Substitutions in a minibinder against a DUF2470 protein

The target was a DUF2470 domain-containing protein from Cyanobacteriota.

Target sequence: MADPLTPAISDRICKHMNDDHAEAIALYARALGQQPEATAATMLRIDAQGMDLEAQVNGDTVPLRIAFDHELADSEDAHQTLIALVKQARASLTSA

Starting binder: SPEEMQGLKDLIFYLGFIEDQFTEENVAEAMEIIKNSKDAKEALAKIKVWYKKDVLAPIKAAQ

Predicted starting complex, target first:
């Protein structure tokens, strides 16, 4: 049912996130990567332990690593984790 | 079919990222789009256009 988190599945997730969810990636960088001035970010990789982002901060490219709070079991877990994280990021930024 | 199931998964994944931003009217609008689409792939394409215009843009304008 759900795909294991192979390199090919990781690449597909990153492409989908970069193509369709660029705003979410910027939110991850601002709220979870503690780069409040980030205007954009790209997801470079996702693995079972976390994701690598590249954020645009004041004209600089800043590499970020965001760890998950658990080891991802499969693509469905990755999906649900990324959804939970964007909601957490939005909540964090609106409570300030 | 596998293609139809993947289309449904893609739609659900996309909606999961954005649905917490919906007003009650946005929910009704999204449901109407899905109802009037021939399959999940078509629904997703329409939802992407609708989201940027009718959900995201108003949120950004209010910031």
């Amino acid at each position: 049912m759900a795909d294991p988190l192979t390199p090919a599945i990781s690449d597909r997730i990153c492409k989908h996130m970069n193509d369709d969810h660029a705003e979410a990636i910027a939110l991850y960088a601002r709220a979870l990567g503690q780069q409040p001035e980030a205007t954009a970010a790209t997801m470079l990789r996702i693995d079972a332990q976390g994701m690598d982002l590249e954020a645009q901060v004041n004209g600089d490219t800043v590499p970020l690593r965001i760890a998950f709070d658990h080891e991802l079991a499969d693509s469905e877990d990755a999906h649900q984790t990324l959804i939970a994280l964007v909601k957490q990021a939005r909540a964090s930024l609106t409570s300030a | 079919s596998p293609e139809e199931m993947q289309g449904l998964k893609d739609l659900i994944f996309y909606l999961g990222f954005i649905e917490d931003q919906f007003t009650e009217e946005n929910v009704a609008e999204a449901m109407e789009i899905i109802k009037n689409s021939k399959d999940a792939k078509e629904a997703l394409a329409k939802i992407k256009v609708w989201y940027k215009k009718d959900v995201l843009a108003p949120i950004k304008a209010a910031q």

All structures and binding outcomes here were computed rather than measured.

1. Against the target, F13M/Y14I/F17Y was predicted to perform far worse than the starting design, the first baseline. In the binder's first helix, F13 had rested on target H79, Y14 on target D20 and H21, and F17 among target M17, H21, L82, I83 and V86. The mutant could not be placed reliably. A tyrosine hydroxyl may have suited that largely nonpolar pocket poorly, but any of the substitutions could have contributed.

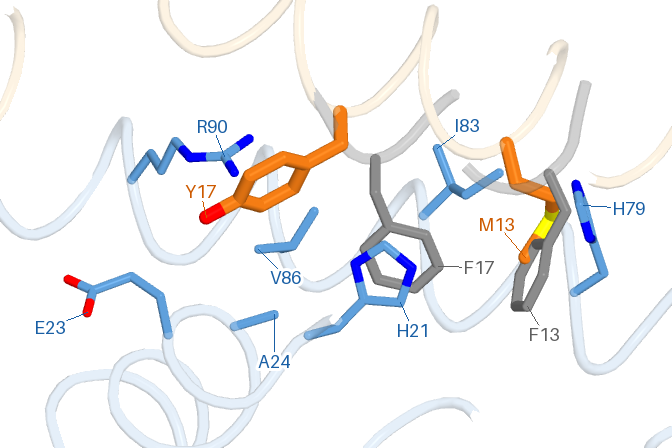
F17Y and F13M on the baseline pose, with old side chains gray, new ones orange and target residues, including H21, H79 and I83, blue. Throughout, dashed lines are the polar contacts of just the one model drawn; the description keeps to bonds found in a majority of the models.

2. By the model's reckoning, F13H/Q21W/K48H was a far weaker binder than the baseline. Binder F13 had touched target H79, binder Q21 had lain against target R90, and binder K48, in the third helix, had formed a salt bridge with target D20. No dependable pose emerged. Histidine, being mostly uncharged, would replace lysine poorly in a salt bridge, though that effect was not isolated.

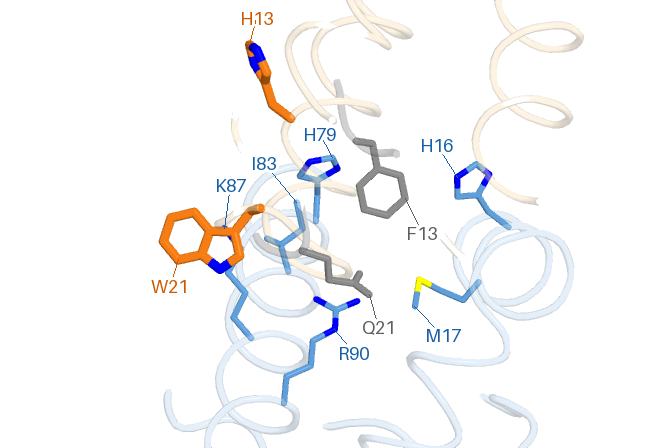
F13H and Q21W on the baseline pose, near target H79 and R90.

3. The predicted effect of K9I/G16L/Q21L on binding was strongly detrimental. Binder K9 had lacked a steady partner, while G16 had grazed target I83 and K87, and Q21 had met target R90. With these first-helix positions all carrying branched, nonpolar side chains, the binding mode became uncertain, leaving no new contacts to explain the loss.

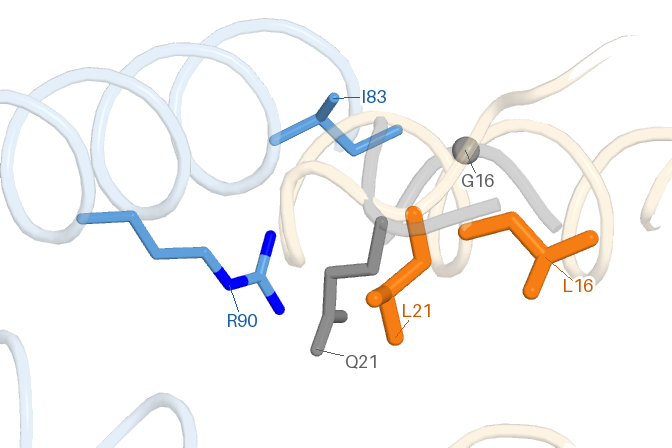
Q21L and G16L on the baseline pose, near target I83 and R90.

4. My read of the prediction for D20Y was a large loss in affinity. Binder D20 had lain against target K87 and R90, forming a salt bridge with the arginine, and the mutant had no reliable pose. This single substitution suggested that a small acid suited those two basic residues much better than a bulky, neutral ring.

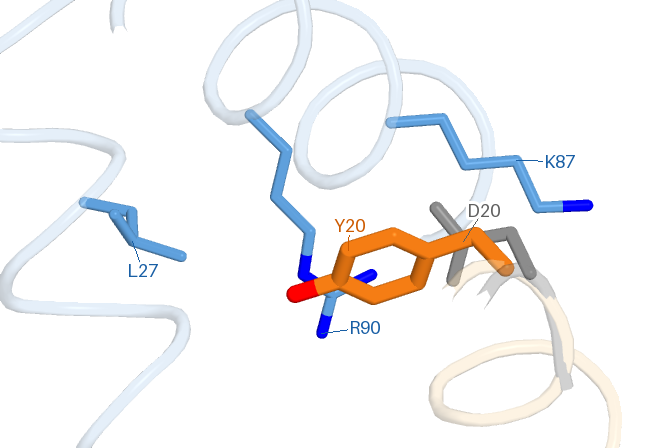
D20Y on the baseline pose, near target K87 and R90.

5. F13V went down as a predicted improvement and became the baseline. The smaller valine kept the contact with target H79. Elsewhere, binder E19 gained packing against target K87, while binder K60 lost its salt bridge to target E23. The helix may have settled differently, but this exchange of contacts did not clearly explain the gain.

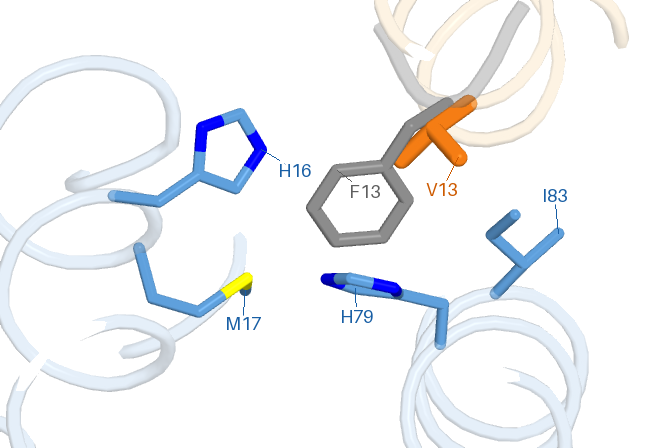
F13V beside target H16, M17, H79 and I83.

6. Against the target, F17M was predicted to perform far worse than the new baseline. Binder F17 had filled the pocket formed by target M17, H21, L82, I83 and V86, with its backbone hydrogen-bonded to target R90. The mutant lacked a trustworthy pose. In this sequence context, flexible methionine may have anchored the helix less well than a rigid ring.

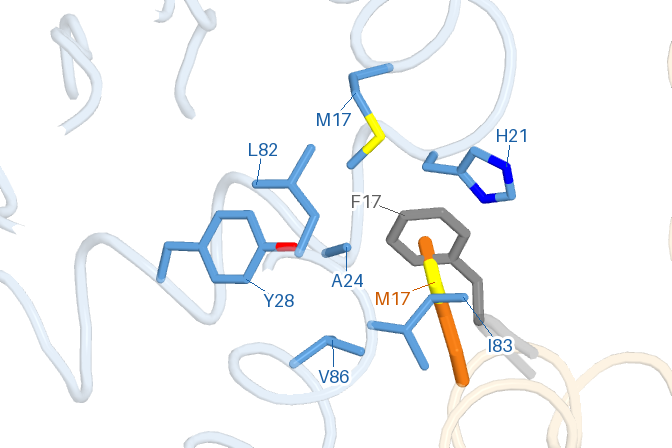
F17M among target M17, H21, L82, I83 and V86.

7. By the model's reckoning, I12K/F17M/L56W was a stronger binder than the baseline, and all three substitutions were carried forward. Binder M17 kept the phenylalanine's pocket contacts and backbone hydrogen bond. Binder K12 brushed target E76 and Q80, where isoleucine had made no steady contact, and third-helix W56 lay against target E23 as leucine had. Binder E19 lost its packing on target K87. Since F17M alone had fared badly, one or both companions apparently compensated, perhaps through charge attraction or a broader packing surface.

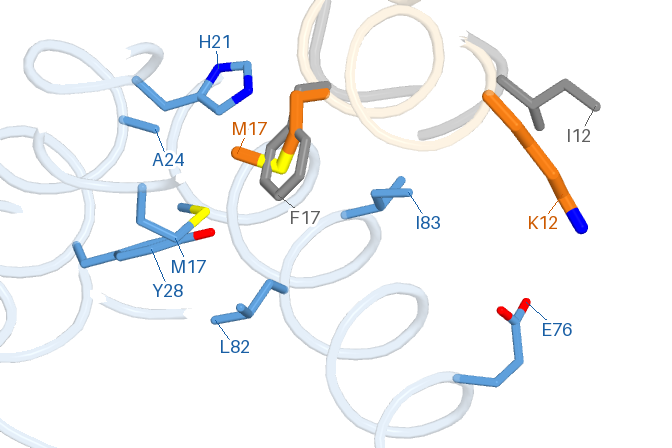
F17M and I12K with target H21, E76, L82 and I83.

8. The computed effect of M17K/K48Y/W56N on binding was severely detrimental. Binder M17 had occupied the pocket, K48 had paired with target D20, and W56 had covered target E23. No convincing complex resulted. Burying a lysine among nonpolar residues and giving up a salt bridge were both plausible costs.

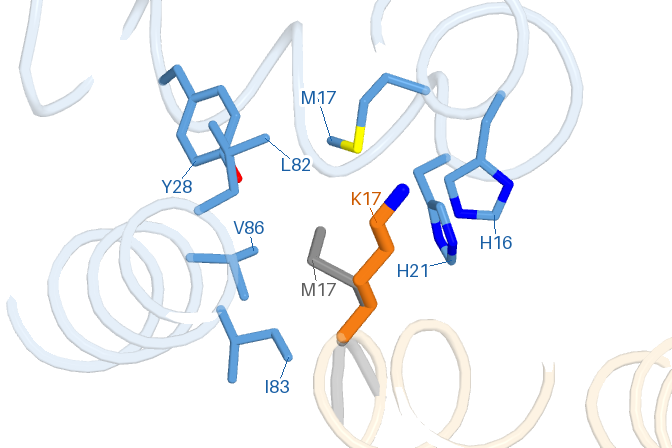
M17K on the baseline pose, among target M17, L82, I83 and V86.

9. I read the prediction for Y14N/M17S/D20Q as a steep drop in affinity. Binder Y14 had leaned on target D20 and H21, binder M17 had filled the pocket, and binder D20 had paired with target R90. The mutant's placement was unresolved. Two smaller, polar side chains probably offered too little packing, while glutamine lacked the aspartate's charge.

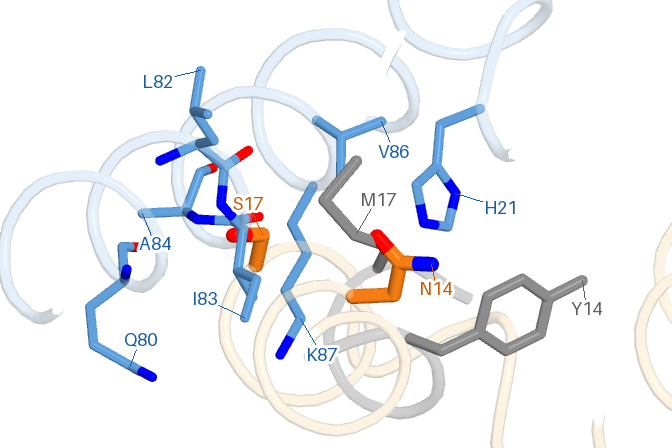
M17S and Y14N on the baseline pose, near target H21, I83 and V86.

10. K9L/D20L/Q21M went down as a large predicted regression from the baseline. Binder K9 had by now been hydrogen-bonded to the backbone of target M1, and binder D20 and Q21 had both met target R90. No reliable pose was found. The nonpolar replacements could supply neither that hydrogen bond nor the aspartate's salt bridge, which may explain the result.

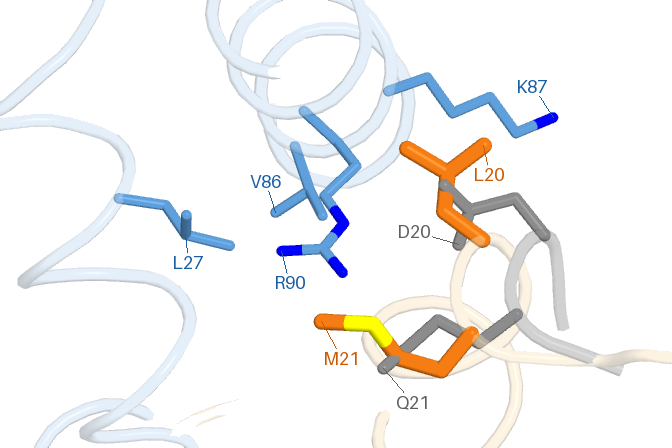
D20L and Q21M beside target V86, K87 and R90.

11. Against the target, D54N was predicted to perform on par with the baseline and was not kept. This position in the binder's third helix made no steady target contact as either aspartate or asparagine, so its charge presumably mattered little.

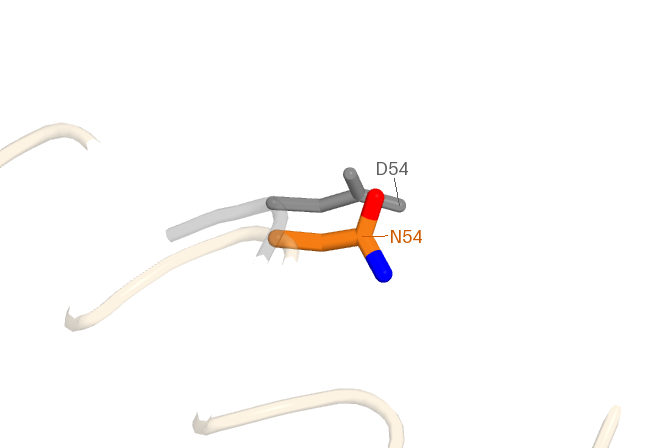
D54N, with no target residue close enough to be drawn.

12. By the model's reckoning, K9F/Y14S/M17I was a much weaker binder than the baseline. The pose shifted. Binder position 9 traded its hydrogen bond to target M1 for packing on target H79, and binder S14 hydrogen-bonded to target H21 in place of the tyrosine's packing. Binder I17 kept the other pocket contacts but lost target M17 and L82, suggesting that the shorter, branched side chain reached less deeply. Its share of the loss could not be separated.

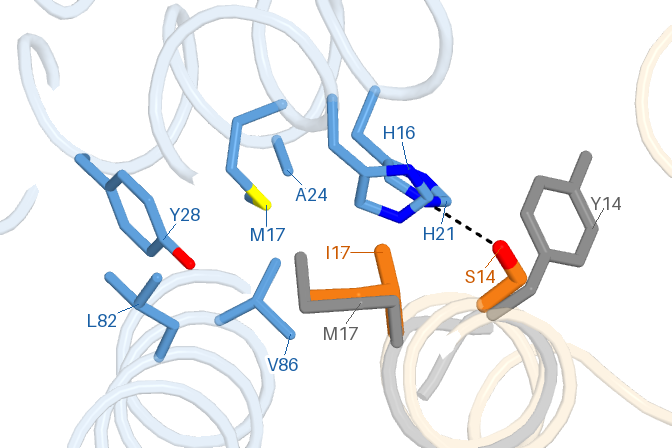
M17I and Y14S with target M17, H21, L82 and V86.

13. The modelled effect of G16Y/M17Q/Y51D on binding was highly unfavorable. Binder G16 had sat close to target I83 and K87, binder M17 had held the pocket, and binder Y51 had made no steady target contact. The mutant could not be positioned with confidence. Crowding at position 16, a polar amide in the pocket or a disturbed third helix could each have been responsible.

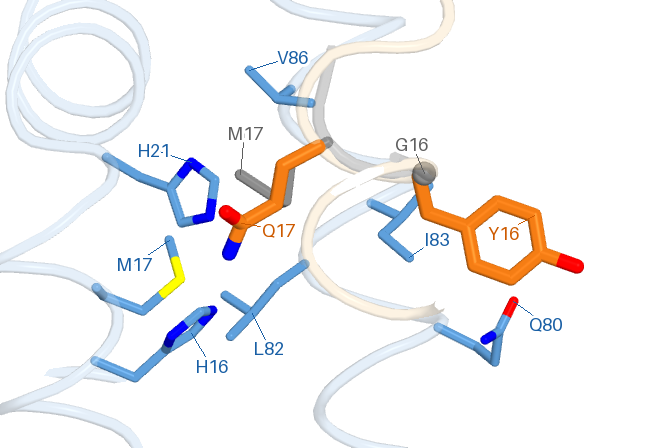
M17Q and G16Y on the baseline pose, near target L82, I83 and V86.

14. My read on K9I/E19P/D20P was a large loss in predicted affinity. The replaced binder side chains had supplied a hydrogen bond to target M1 and salt bridges to target K87 and R90, and no credible pose remained. Besides removing both acids, consecutive prolines probably disrupted the first helix, since proline cannot donate a backbone hydrogen bond.

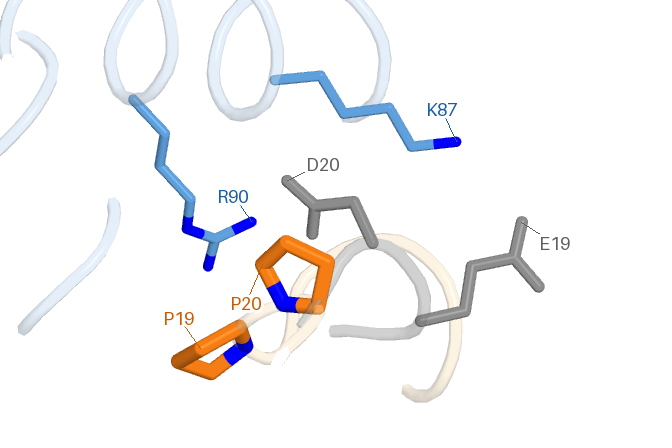
D20P and E19P beside target K87 and R90.

15. V13F/E29Q/D54N registered as a predicted improvement and became the baseline. Where valine had touched only target H79, the restored binder F13 also reached target M17, L82 and I83. Binder positions 29, in the second helix, and 54 made no steady target contact before or after, and D54N alone had been neutral. The ring was thus the likeliest contributor, though it was not isolated. Valine had been preferred earlier beside binder F17, so methionine there may have left the ring more room.

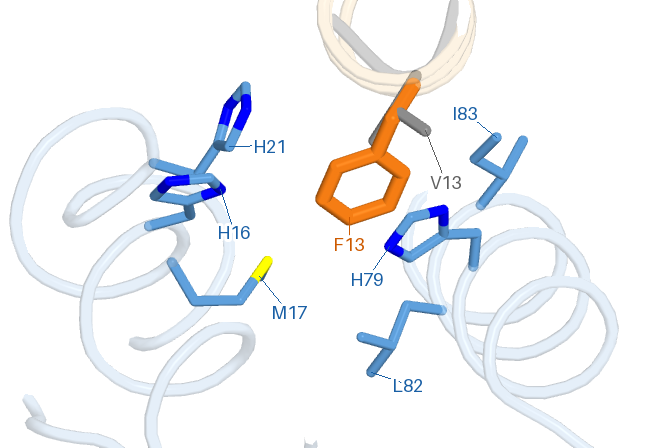
V13F among target M17, H79, L82 and I83.

16. Against the target, Q6M was predicted to perform about as well as the baseline and was not adopted. Both side chains, early in the binder's first helix, lay against target R12. That contact seemed indifferent to whether they ended in an amide or a thioether.

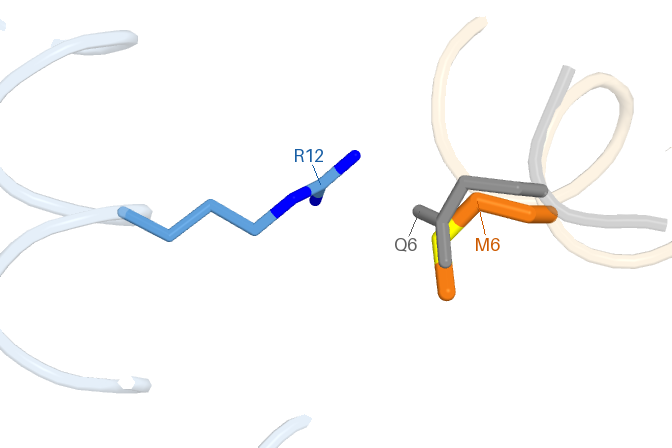
Q6M beside target R12.

17. By the model's reckoning, Y14F/G16L/W56L was a weaker binder than the baseline. Binder F14 still met target D20 and H21, L56 still met target E23, and L16 now pressed on target I83. Binder K48 gained packing on target D20, and binder K60 regained its salt bridge to target E23. However, binder D10 and K12 lost salt bridges to target R12 and E76, respectively, and binder F13 lost target L82. The bulk at position 16 may have nudged the first helix, although the other substitutions could have contributed.

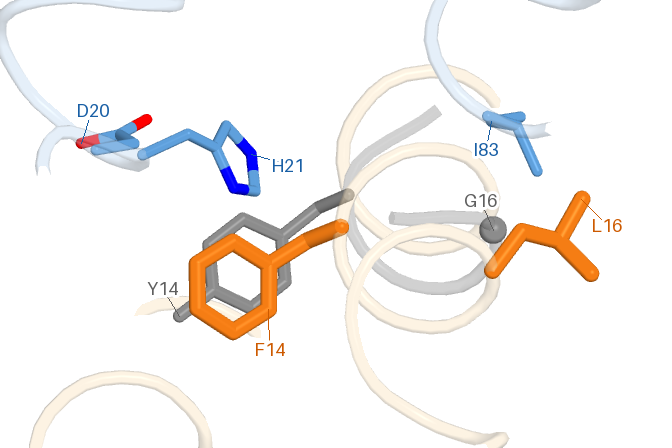
Y14F and G16L with target D20, H21 and I83.

The best design overall was mutant 15, which differed from the start by I12K/F17M/E29Q/D54N/L56W. It had a confidently modelled interface and was predicted to bind far better than the starting design.

Its sequence: SPEEMQGLKDLKFYLGMIEDQFTEENVAQAMEIIKNSKDAKEALAKIKVWYKKNVWAPIKAAQ

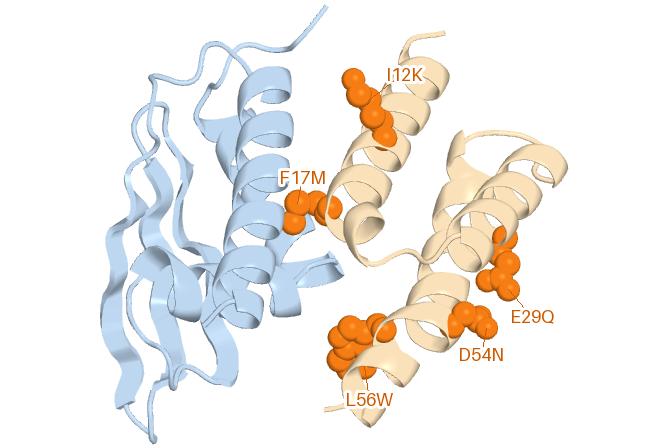
The whole final complex, with the target pale blue, the binder pale orange and side chains that differ from the start as orange spheres.

The predictions favored a first helix that set nonpolar side chains at binder positions 13 and 17 against target M17, H21, H79, L82, I83 and V86. The best design paired phenylalanine at 13 with methionine at 17, but both choices depended on context, and methionine succeeded only alongside binder K12 and W56. Next to them, the favored designs kept tyrosine at 14, against target D20 and H21, and glycine at 16.

Around that core, the predictions favored complementary charges. Binder D10, E19 and D20 paired with target R12, K87 and R90, while binder K12 and K48 paired with target E76 and D20. The evidence was most direct for the binder's aspartate at 20. Binder Q21 and W56 added packing on target R90 and E23, whereas binder positions 6 and 54 tolerated the changes tried.

The predictions disfavored replacing binder D20. They also disfavored polar, charged or β-branched residues at 17, small residues at 14, bulk at 16 and prolines at 19 and 20, although those warnings came only from mutants carrying several substitutions at once.